User: A lone lysine sits on a helix at the site of interest in HspR, a putative heat shock protein from Actinomycetes. What does a nanobody need to bind there?

Target: MAERDSATPVYGIAVAAELADMNAASLRLLEQKGLLTPARSDGGTRRYSDDDVARLQRVARLRDEGMNIAGIGRVLALEDENAGLRGELEAERAESEALRQREAERG

Starting nanobody: QLQLVESGGGLVQAGGSLRLSCTASGSTSIMGWFRQGPGKEREFVAVIDWSDGSTYYVDSVKGRFTISRDNAKNTLYLQMNSLKSEDTAVYYCAAVRGGNIDFDYWGKGTRVTVSS

Backbone model:
């Protein structure tokens, strides 16, 4: 459990709903609105990862702050974009550092 | 204290049509239909969201079922066409109030049986 990738789908809908403090119907609504994309088992059963549960818990916190579903969707999209941009910045810094190291070694 | 009362269920032959109704005792922001077939978990069928005008359907009913609402009667409808035996279930009306995302309000259900 602790060594598995956080993206590995392991939970059924009932467990995911309990972990996120939501009912299963609400999870299905979020999926239909494109805010969550759970994996499917070979038998077609929905499976949720630790990342999915964390996202659902974030949704639950925003709900508890009084945000409606449209607002929650916009916040999640901005958070996803922010994480992507931060990852790109980190990668650019690493590449730049590697280039400097190679130039120094040739000097 | 929102109350939801479903009606319109019954026995119908495969290929037939049926229209379900759900009358709400107060205002809602999102309403939908869920169903529970024999030995299965309750599943999403269709929802309508007044805030952005969107409707959503489970893939298995797209093109066959239409969700709609009559605002004057505070009534939700589900028009079910081209019914199949796998549509046999107890159908539940469900609602969200205000800015919430939770379906906290449920009717008692209406039974739909599709015979082949």
């Amino acid at each position: 459990m602790a060594e598995r990738d956080s993206a590995t789908p392991v939970y059924g809908i009932a467990v995911a709903a309990e972990l996120a403090d939501m009912n299963a119907a609400s999870l299905r609504l979020l999926e239909q609105k494109g805010l969550l994309t759970p994996a499917r088992s070979d038998g077609g059963t929905r499976r949720y990862s630790d990342d999915d549960v964390a996202r659902l818990q974030r949704v639950a916190r925003l709900r508890d702050e009084g945000m409606n579903i449209a607002g929650i969707g916009r916040v999640l999209a901005l958070e996803d974009e922010n994480a992507g941009l931060r990852g790109e910045l980190e990668a650019e810094r690493a590449e730049s550092e590697a280039l400097r190291q190679r130039e120094a070694e040739r000097g | 204290q929102l109350q939801l009362v479903e009606s319109g269920g019954g026995l119908v032959q495969a290929g037939g049509s049926l229209r379900l109704s759900c009358t709400a005792s107060g205002s809602t922001s999102i309403m939908g239909w869920f169903r529970q077939g024999p030995g299965k978990e309750r599943e999403f069928v269709a929802v309508i969201d007044w805030s952005d005008g969107s409707t959503y359907y489970v893939d298995s009913v797209k093109g066959r079922f239409t969700i709609s609402r009559d605002n004057a009667k505070n009534t939700l409808y589900l028009q079910m066409n081209s019914l199949k035996s796998e549509d046999t279930a107890v159908y539940y009306c469900a609602a969200v109030r205000g800015g919430n995302i939770d379906f906290d309000y449920w009717g008692k259900g209406t039974r739909v049986t599709v015979s082949s």

Model: None of these binders has been made or tested; structures and binding effects alike are predictions. Numbering is sequential along each chain, without an antibody scheme.

That lysine, target Lys33, starts in a salt bridge with binder Asp49, while the binder's third loop rests against target Met22, Ser26 and Arg63. In each round, the mutated residues are the binder's and their contact partners are the target's. Each variant is compared with the working design, the best so far.

User: Gly99 only grazes Met67, Asn68 and Ile69. What happens to binding with Gly99→Arg?

Model: It probably stays level, so the starting design stays. The variant has no reliable pose to show what the arginine does.

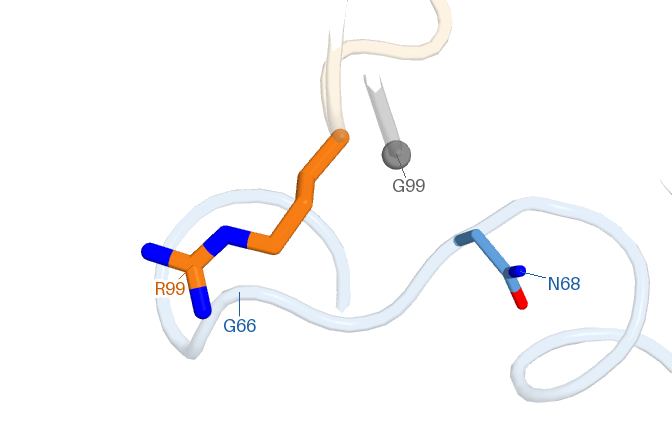
Gly99→Arg near target Gly66 and Asn68, with the old residue gray, the new orange and the target's blue. Here and below, any dashes link polar atoms that lie close in one sampled model; only those that persist from model to model count as bonds in the text.

User: Asp52 has no steady contact, and Asn100 brushes Arg63. Is Asp52→Phe/Asn100→Asp likely to hurt?

Model: Yes, it is predicted to hurt, and the pair is dropped. The pose is too uncertain to explain why.

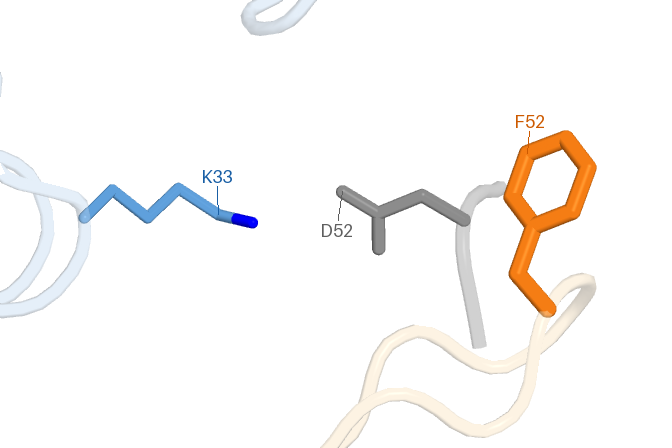
Asp52→Phe near target Lys33, with the variant laid onto the earlier pose.

User: Phe103 lies against Ala25 and Leu29, and its backbone hydrogen-bonds to Asn23, which Asp104 grazes. Does Phe103→Leu/Asp104→Ala change the binder's hold?

Model: Yes, the predicted hold weakens, so neither stays. No dependable pose emerges. Losing the ring may cost packing, but the two mutations cannot be separated.

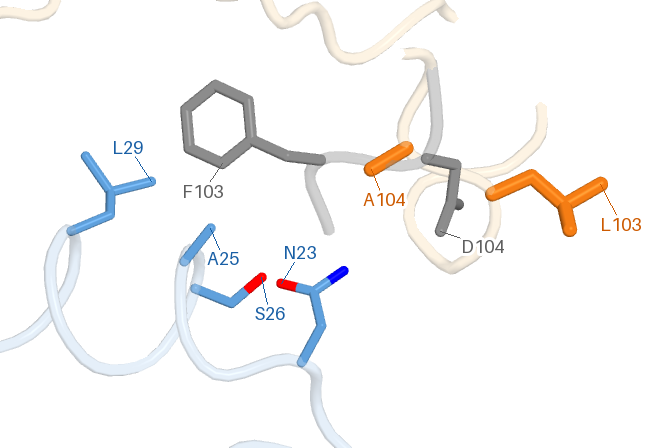
Phe103→Leu/Asp104→Ala laid onto the earlier pose, near target Asn23, Ala25, Ser26 and Leu29.

User: Ile101 nestles against Met22, Arg63, Ile69 and Ile72, with a backbone hydrogen bond to Ser26, while Gly99 hardly engages. What does Gly99→Arg/Ile101→Leu do?

Model: Binding probably improves, and both join the working design. The pose shifts, and Arg99 forms a salt bridge with Asp64. Leu101 meets Met22, Leu30 and Arg63, keeps the Ser26 bond and pairs its backbone with Asn23's. Arginine alone made no clear difference, so leucine's shape may permit the new fit, though it is never tried alone.

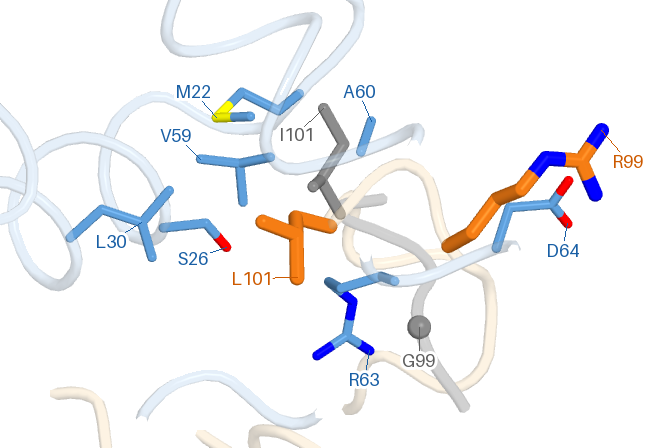
Gly99→Arg/Ile101→Leu near target Met22, Leu30, Arg63 and Asp64, with the old binder laid onto the new pose.

User: Binder Ile30 leans on Leu29, and Leu101 on Met22, Leu30 and Arg63. Would Ile30→Val/Leu101→Thr harm the interaction?

Model: Yes, the predicted harm is large, and both are discarded. There is no trustworthy pose, but small, polar threonine plausibly suits that greasy patch poorly.

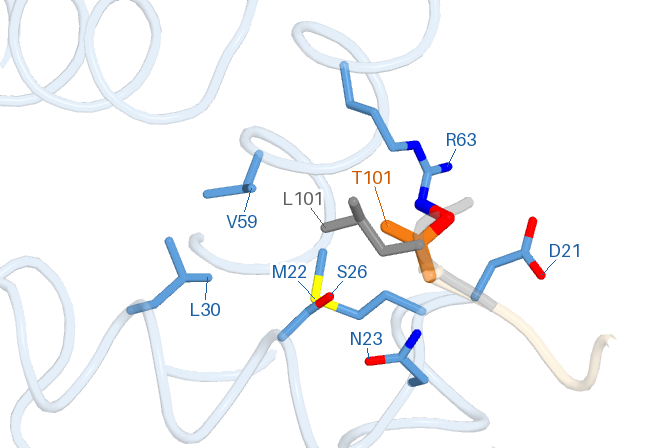
Leu101→Thr near target Met22, Ser26, Leu30, Val59 and Arg63.

User: Asp49 has its salt bridge to Lys33. Does the binder hold on differently with Asp49→Asn?

Model: Yes, it is predicted to lose much of its hold, so Asp49 stays. The variant cannot be placed confidently. Asparagine is similar in size but neutral, which suggests that the charge matters.

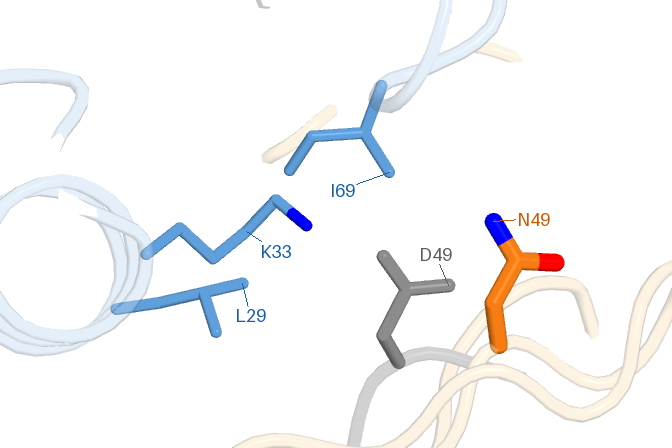
Asp49→Asn near target Leu29, Lys33 and Ile69.

User: Asp102 touches Met22 and sits close to the similarly charged Asp21. What happens with Asp102→Asn?

Model: Binding probably improves, and the mutation is kept. Asn102 still touches Met22 and hydrogen-bonds to the backbone of Asp21 and Asn23, although Leu101 loses its Asn23 bond. The amide likely relieves repulsion while supplying a hydrogen-bond donor.

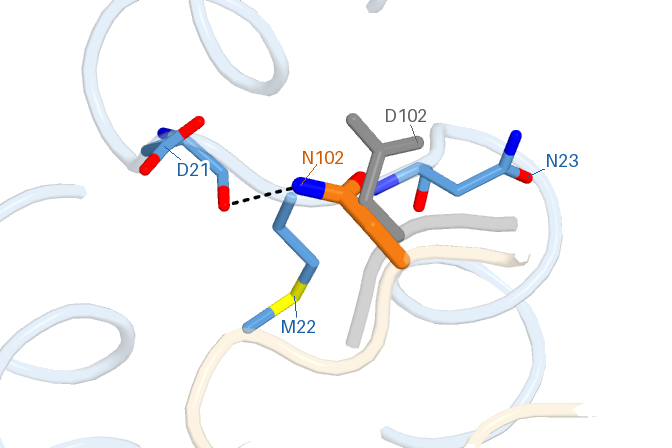
Asp102→Asn near target Asp21, Met22 and Asn23.

User: Thr55 bonds through its backbone to Gln32, and Asn100 hydrogen-bonds to Asp21. Is Thr55→Arg/Asn100→Gly likely to hurt?

Model: Yes, it likely does, and the pair is set aside. Arg55 keeps the Gln32 bond, and Gly100's backbone bonds to Arg63. Binder Ile30 and Tyr56 lose contact with Ile69 and Leu29 respectively, which may contribute.

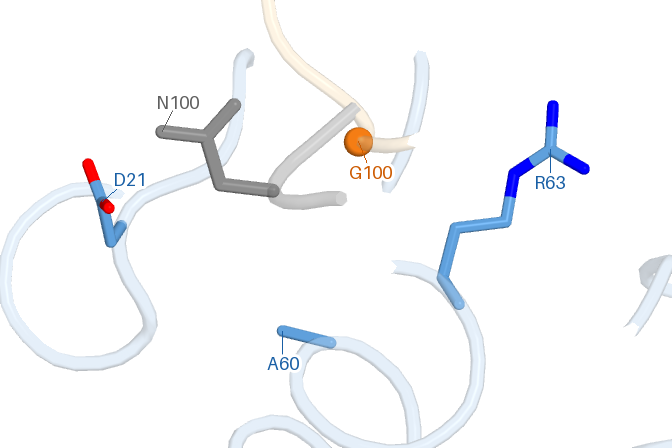
Asn100→Gly near target Asp21, Ala60 and Arg63.

User: Arg97's backbone bonds to Arg63, and Asn100 still bonds to Asp21. Does Arg97→Gly/Asn100→Gly alter the hold?

Model: Yes, the binder is predicted to hold on better, and both carry forward. Gly97 only brushes Arg63, Gly100's backbone bonds to Asp64, and Leu101 regains its Asn23 bond, though Arg99 loses its salt bridge. Glycine's flexibility may help the loop settle, but neither mutation earns the credit alone.

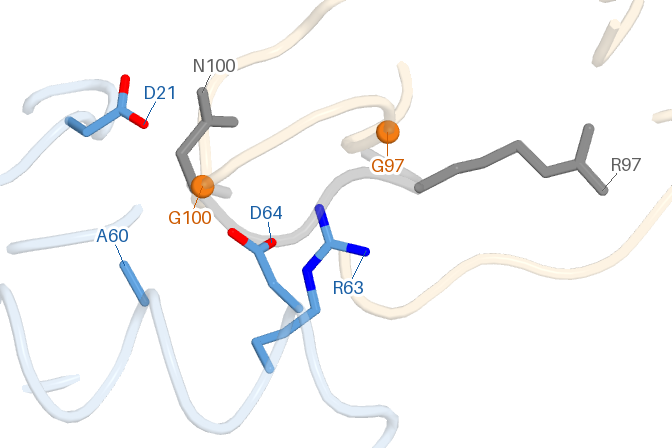
Arg97→Gly/Asn100→Gly near target Asp21, Ala60, Arg63 and Asp64.

User: Ile30 rests on Leu29 and Ile69, and Thr55 has its backbone bond to Gln32. What comes of Ile30→Val/Thr55→Pro?

Model: Binding probably stays level, leaving the working design unchanged. Val30 reaches only Leu29, but binder Asp49 picks up Ile69, perhaps compensating. Pro55 preserves the Gln32 bond, which apparently needs no particular side chain.

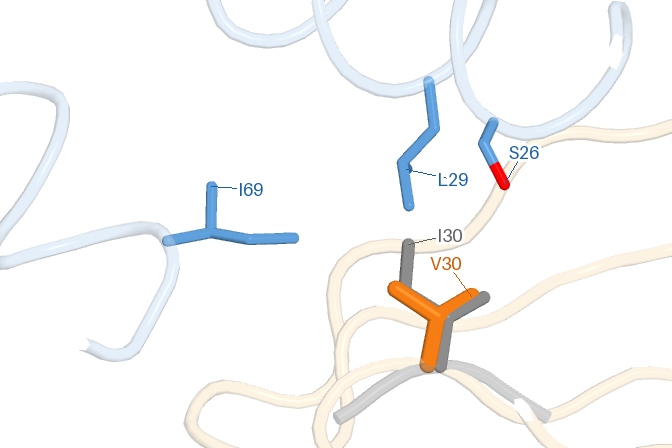
Ile30→Val near target Ser26, Leu29 and Ile69.

User: Ser54 hydrogen-bonds to Lys33. Leu101 touches Met22 and Arg63, with backbone bonds to Asp21, Asn23 and Ser26. Would Ser54→Ala/Leu101→Tyr hurt?

Model: No, the interaction probably stays the same, and neither is adopted. Ala54 loses the Lys33 bond. Tyr101 gives up the Asp21 bond but also reaches Leu30, Val59 and Ile69. The patch seems to accommodate a ring, with gains and losses possibly cancelling.

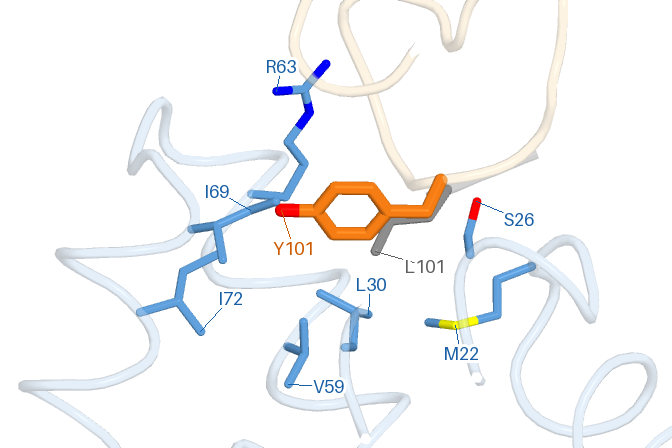
Leu101→Tyr near target Met22, Leu30, Val59, Arg63 and Ile69.

User: Ser51 has no lasting contact. Does Ser51→Lys affect the hold?

Model: Yes, the modelled hold loosens, so serine stays. Lys51 merely skims Asn68, and the contacts do not explain the loss.

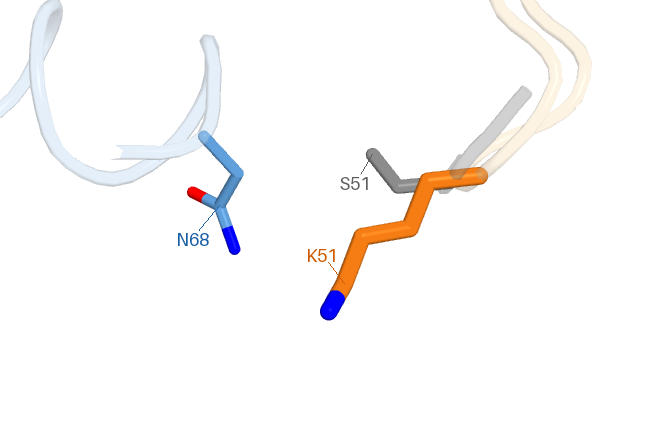
Ser51→Lys near target Asn68.

User: Gly100's backbone bonds to Asp64, while Asn102 bonds to Asp21 and Asn23 and touches Met22. What happens with Gly100→Ser/Asn102→Glu?

Model: Binding probably deteriorates, and both are dropped. Ser100 loses the Asp64 bond. Glu102 bonds to the backbone of Met22 and Asn23 but returns a negative charge beside Asp21. Either change could be responsible.

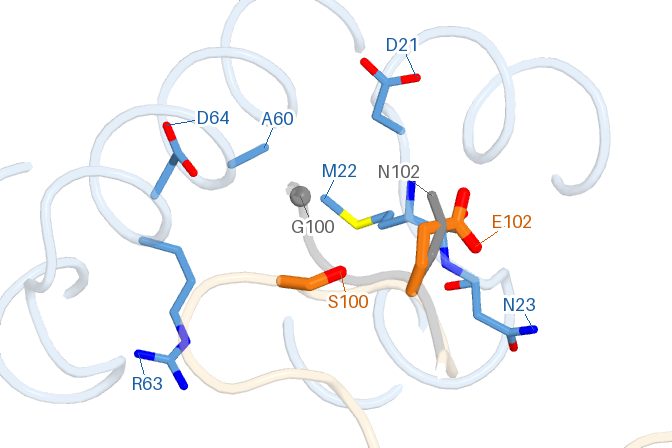
Gly100→Ser/Asn102→Glu near target Asp21, Met22, Asn23, Arg63 and Asp64.

User: Arg99 now just grazes Asp21 and Asp64, and Gly100 bonds to Asp64. Is Arg99→Trp/Gly100→Asp likely to do harm?

Model: Yes, a large loss is predicted, and neither is kept. Trp99 lies against Arg63 and Asp64, while Asp100 loses the backbone bond and sits near Asp21. Repulsion is a plausible cause, though tryptophan's bulk may contribute.

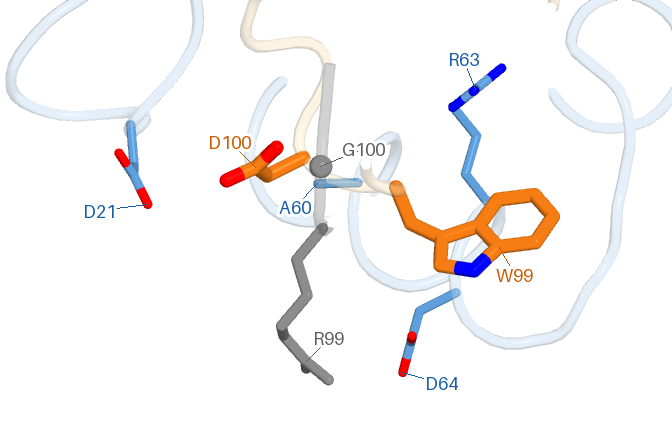
Arg99→Trp/Gly100→Asp near target Asp21, Ala60, Arg63 and Asp64, with the old binder laid onto the new pose.

User: Tyr56 hydrogen-bonds to Arg28 and lies against it and Leu29, and Gly100 retains its Asp64 bond. Does Tyr56→Ile/Gly100→Asn change the hold?

Model: Yes, it is expected to weaken, so the working design stands. Ile56 touches Ala25, Arg28, Leu29 and Gln32 but lacks the hydrogen bond, and Asn100 bonds to Asp21 instead of Asp64. Losing tyrosine's hydroxyl or glycine's flexibility may outweigh the new contacts.

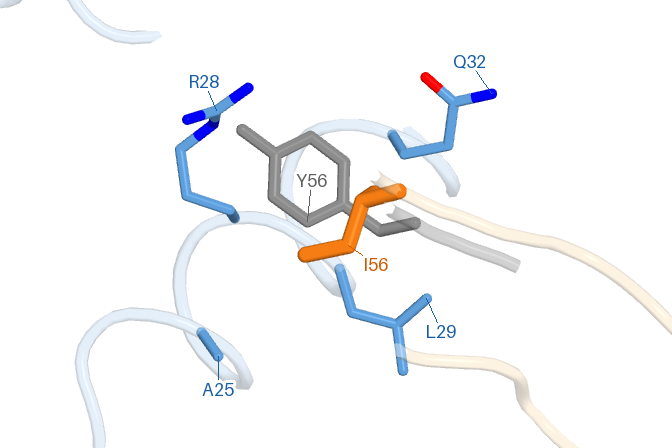
Tyr56→Ile near target Ala25, Arg28, Leu29 and Gln32.

User: Arg99 still only brushes Asp21 and Asp64, and Asn102 bonds to Asp21 and Asn23. What does Arg99→Gly/Asn102→Asp do?

Model: Binding probably deteriorates, and the pair is rejected. Gly99 makes little contact. Asp102 keeps the Asn23 bond but faces Asp21 with a like charge, which fits the repulsion inferred earlier, although losing arginine may also matter.

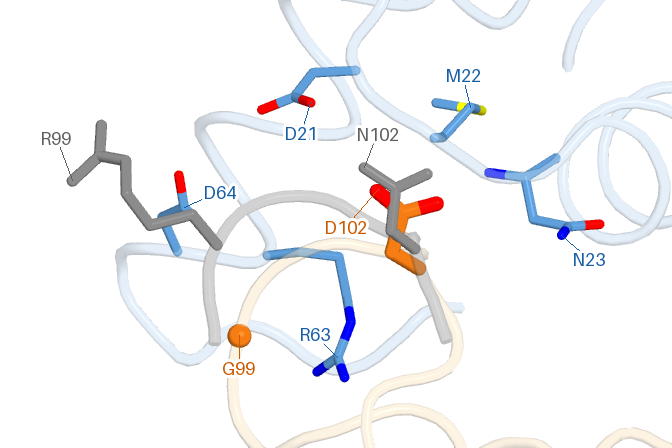
Arg99→Gly/Asn102→Asp near target Asp21, Met22, Asn23, Arg63 and Asp64.

User: Which design comes out best overall?

Model: The one carrying Arg97→Gly/Gly99→Arg/Asn100→Gly/Ile101→Leu/Asp102→Asn. It is predicted to bind far better than the start, with moderate confidence in the modelled interface.

Final design: QLQLVESGGGLVQAGGSLRLSCTASGSTSIMGWFRQGPGKEREFVAVIDWSDGSTYYVDSVKGRFTISRDNAKNTLYLQMNSLKSEDTAVYYCAAVGGRGLNFDYWGKGTRVTVSS

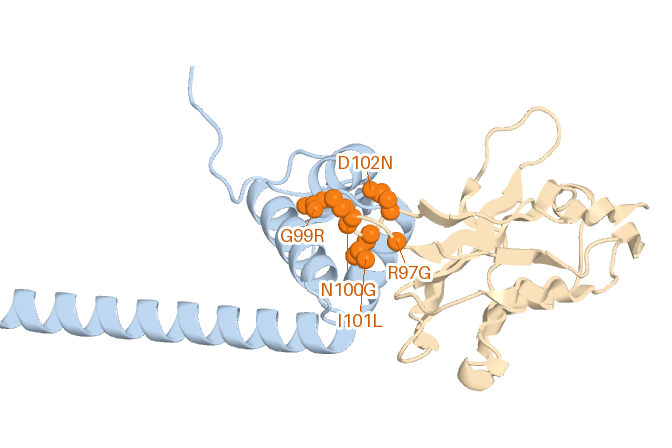
The final complex, with the target pale blue, the binder pale orange and side chains that differ from the start as orange spheres.

User: So what does this target want from a binder?

Model: The predictions favor negative charge facing target Lys33, supplied by binder Asp49 and supported in the final model by Asp52 and a hydrogen bond from Ser54. Beside target Asp21, they favor a neutral hydrogen-bond donor, binder Asn102. The same aspartate-to-asparagine mutation thus has opposite predicted effects, apparently set by the neighbouring charge.

They also favor a sizeable hydrophobic residue at binder position 101 against target Met22 and Arg63, with leucine retained and tyrosine seemingly tolerated. Binder Ile30, Val47 and Tyr56 cover target Leu29, and glycines at binder positions 97 and 100 together appear to suit a loop that bonds largely through its backbone.

The predictions argue against neutralizing binder Asp49 or placing lysine at 51. With less certainty, because the mutations come in pairs, they discourage acids at 100 or 102, a small polar residue at 101, and removing the rings of Tyr56 or Phe103.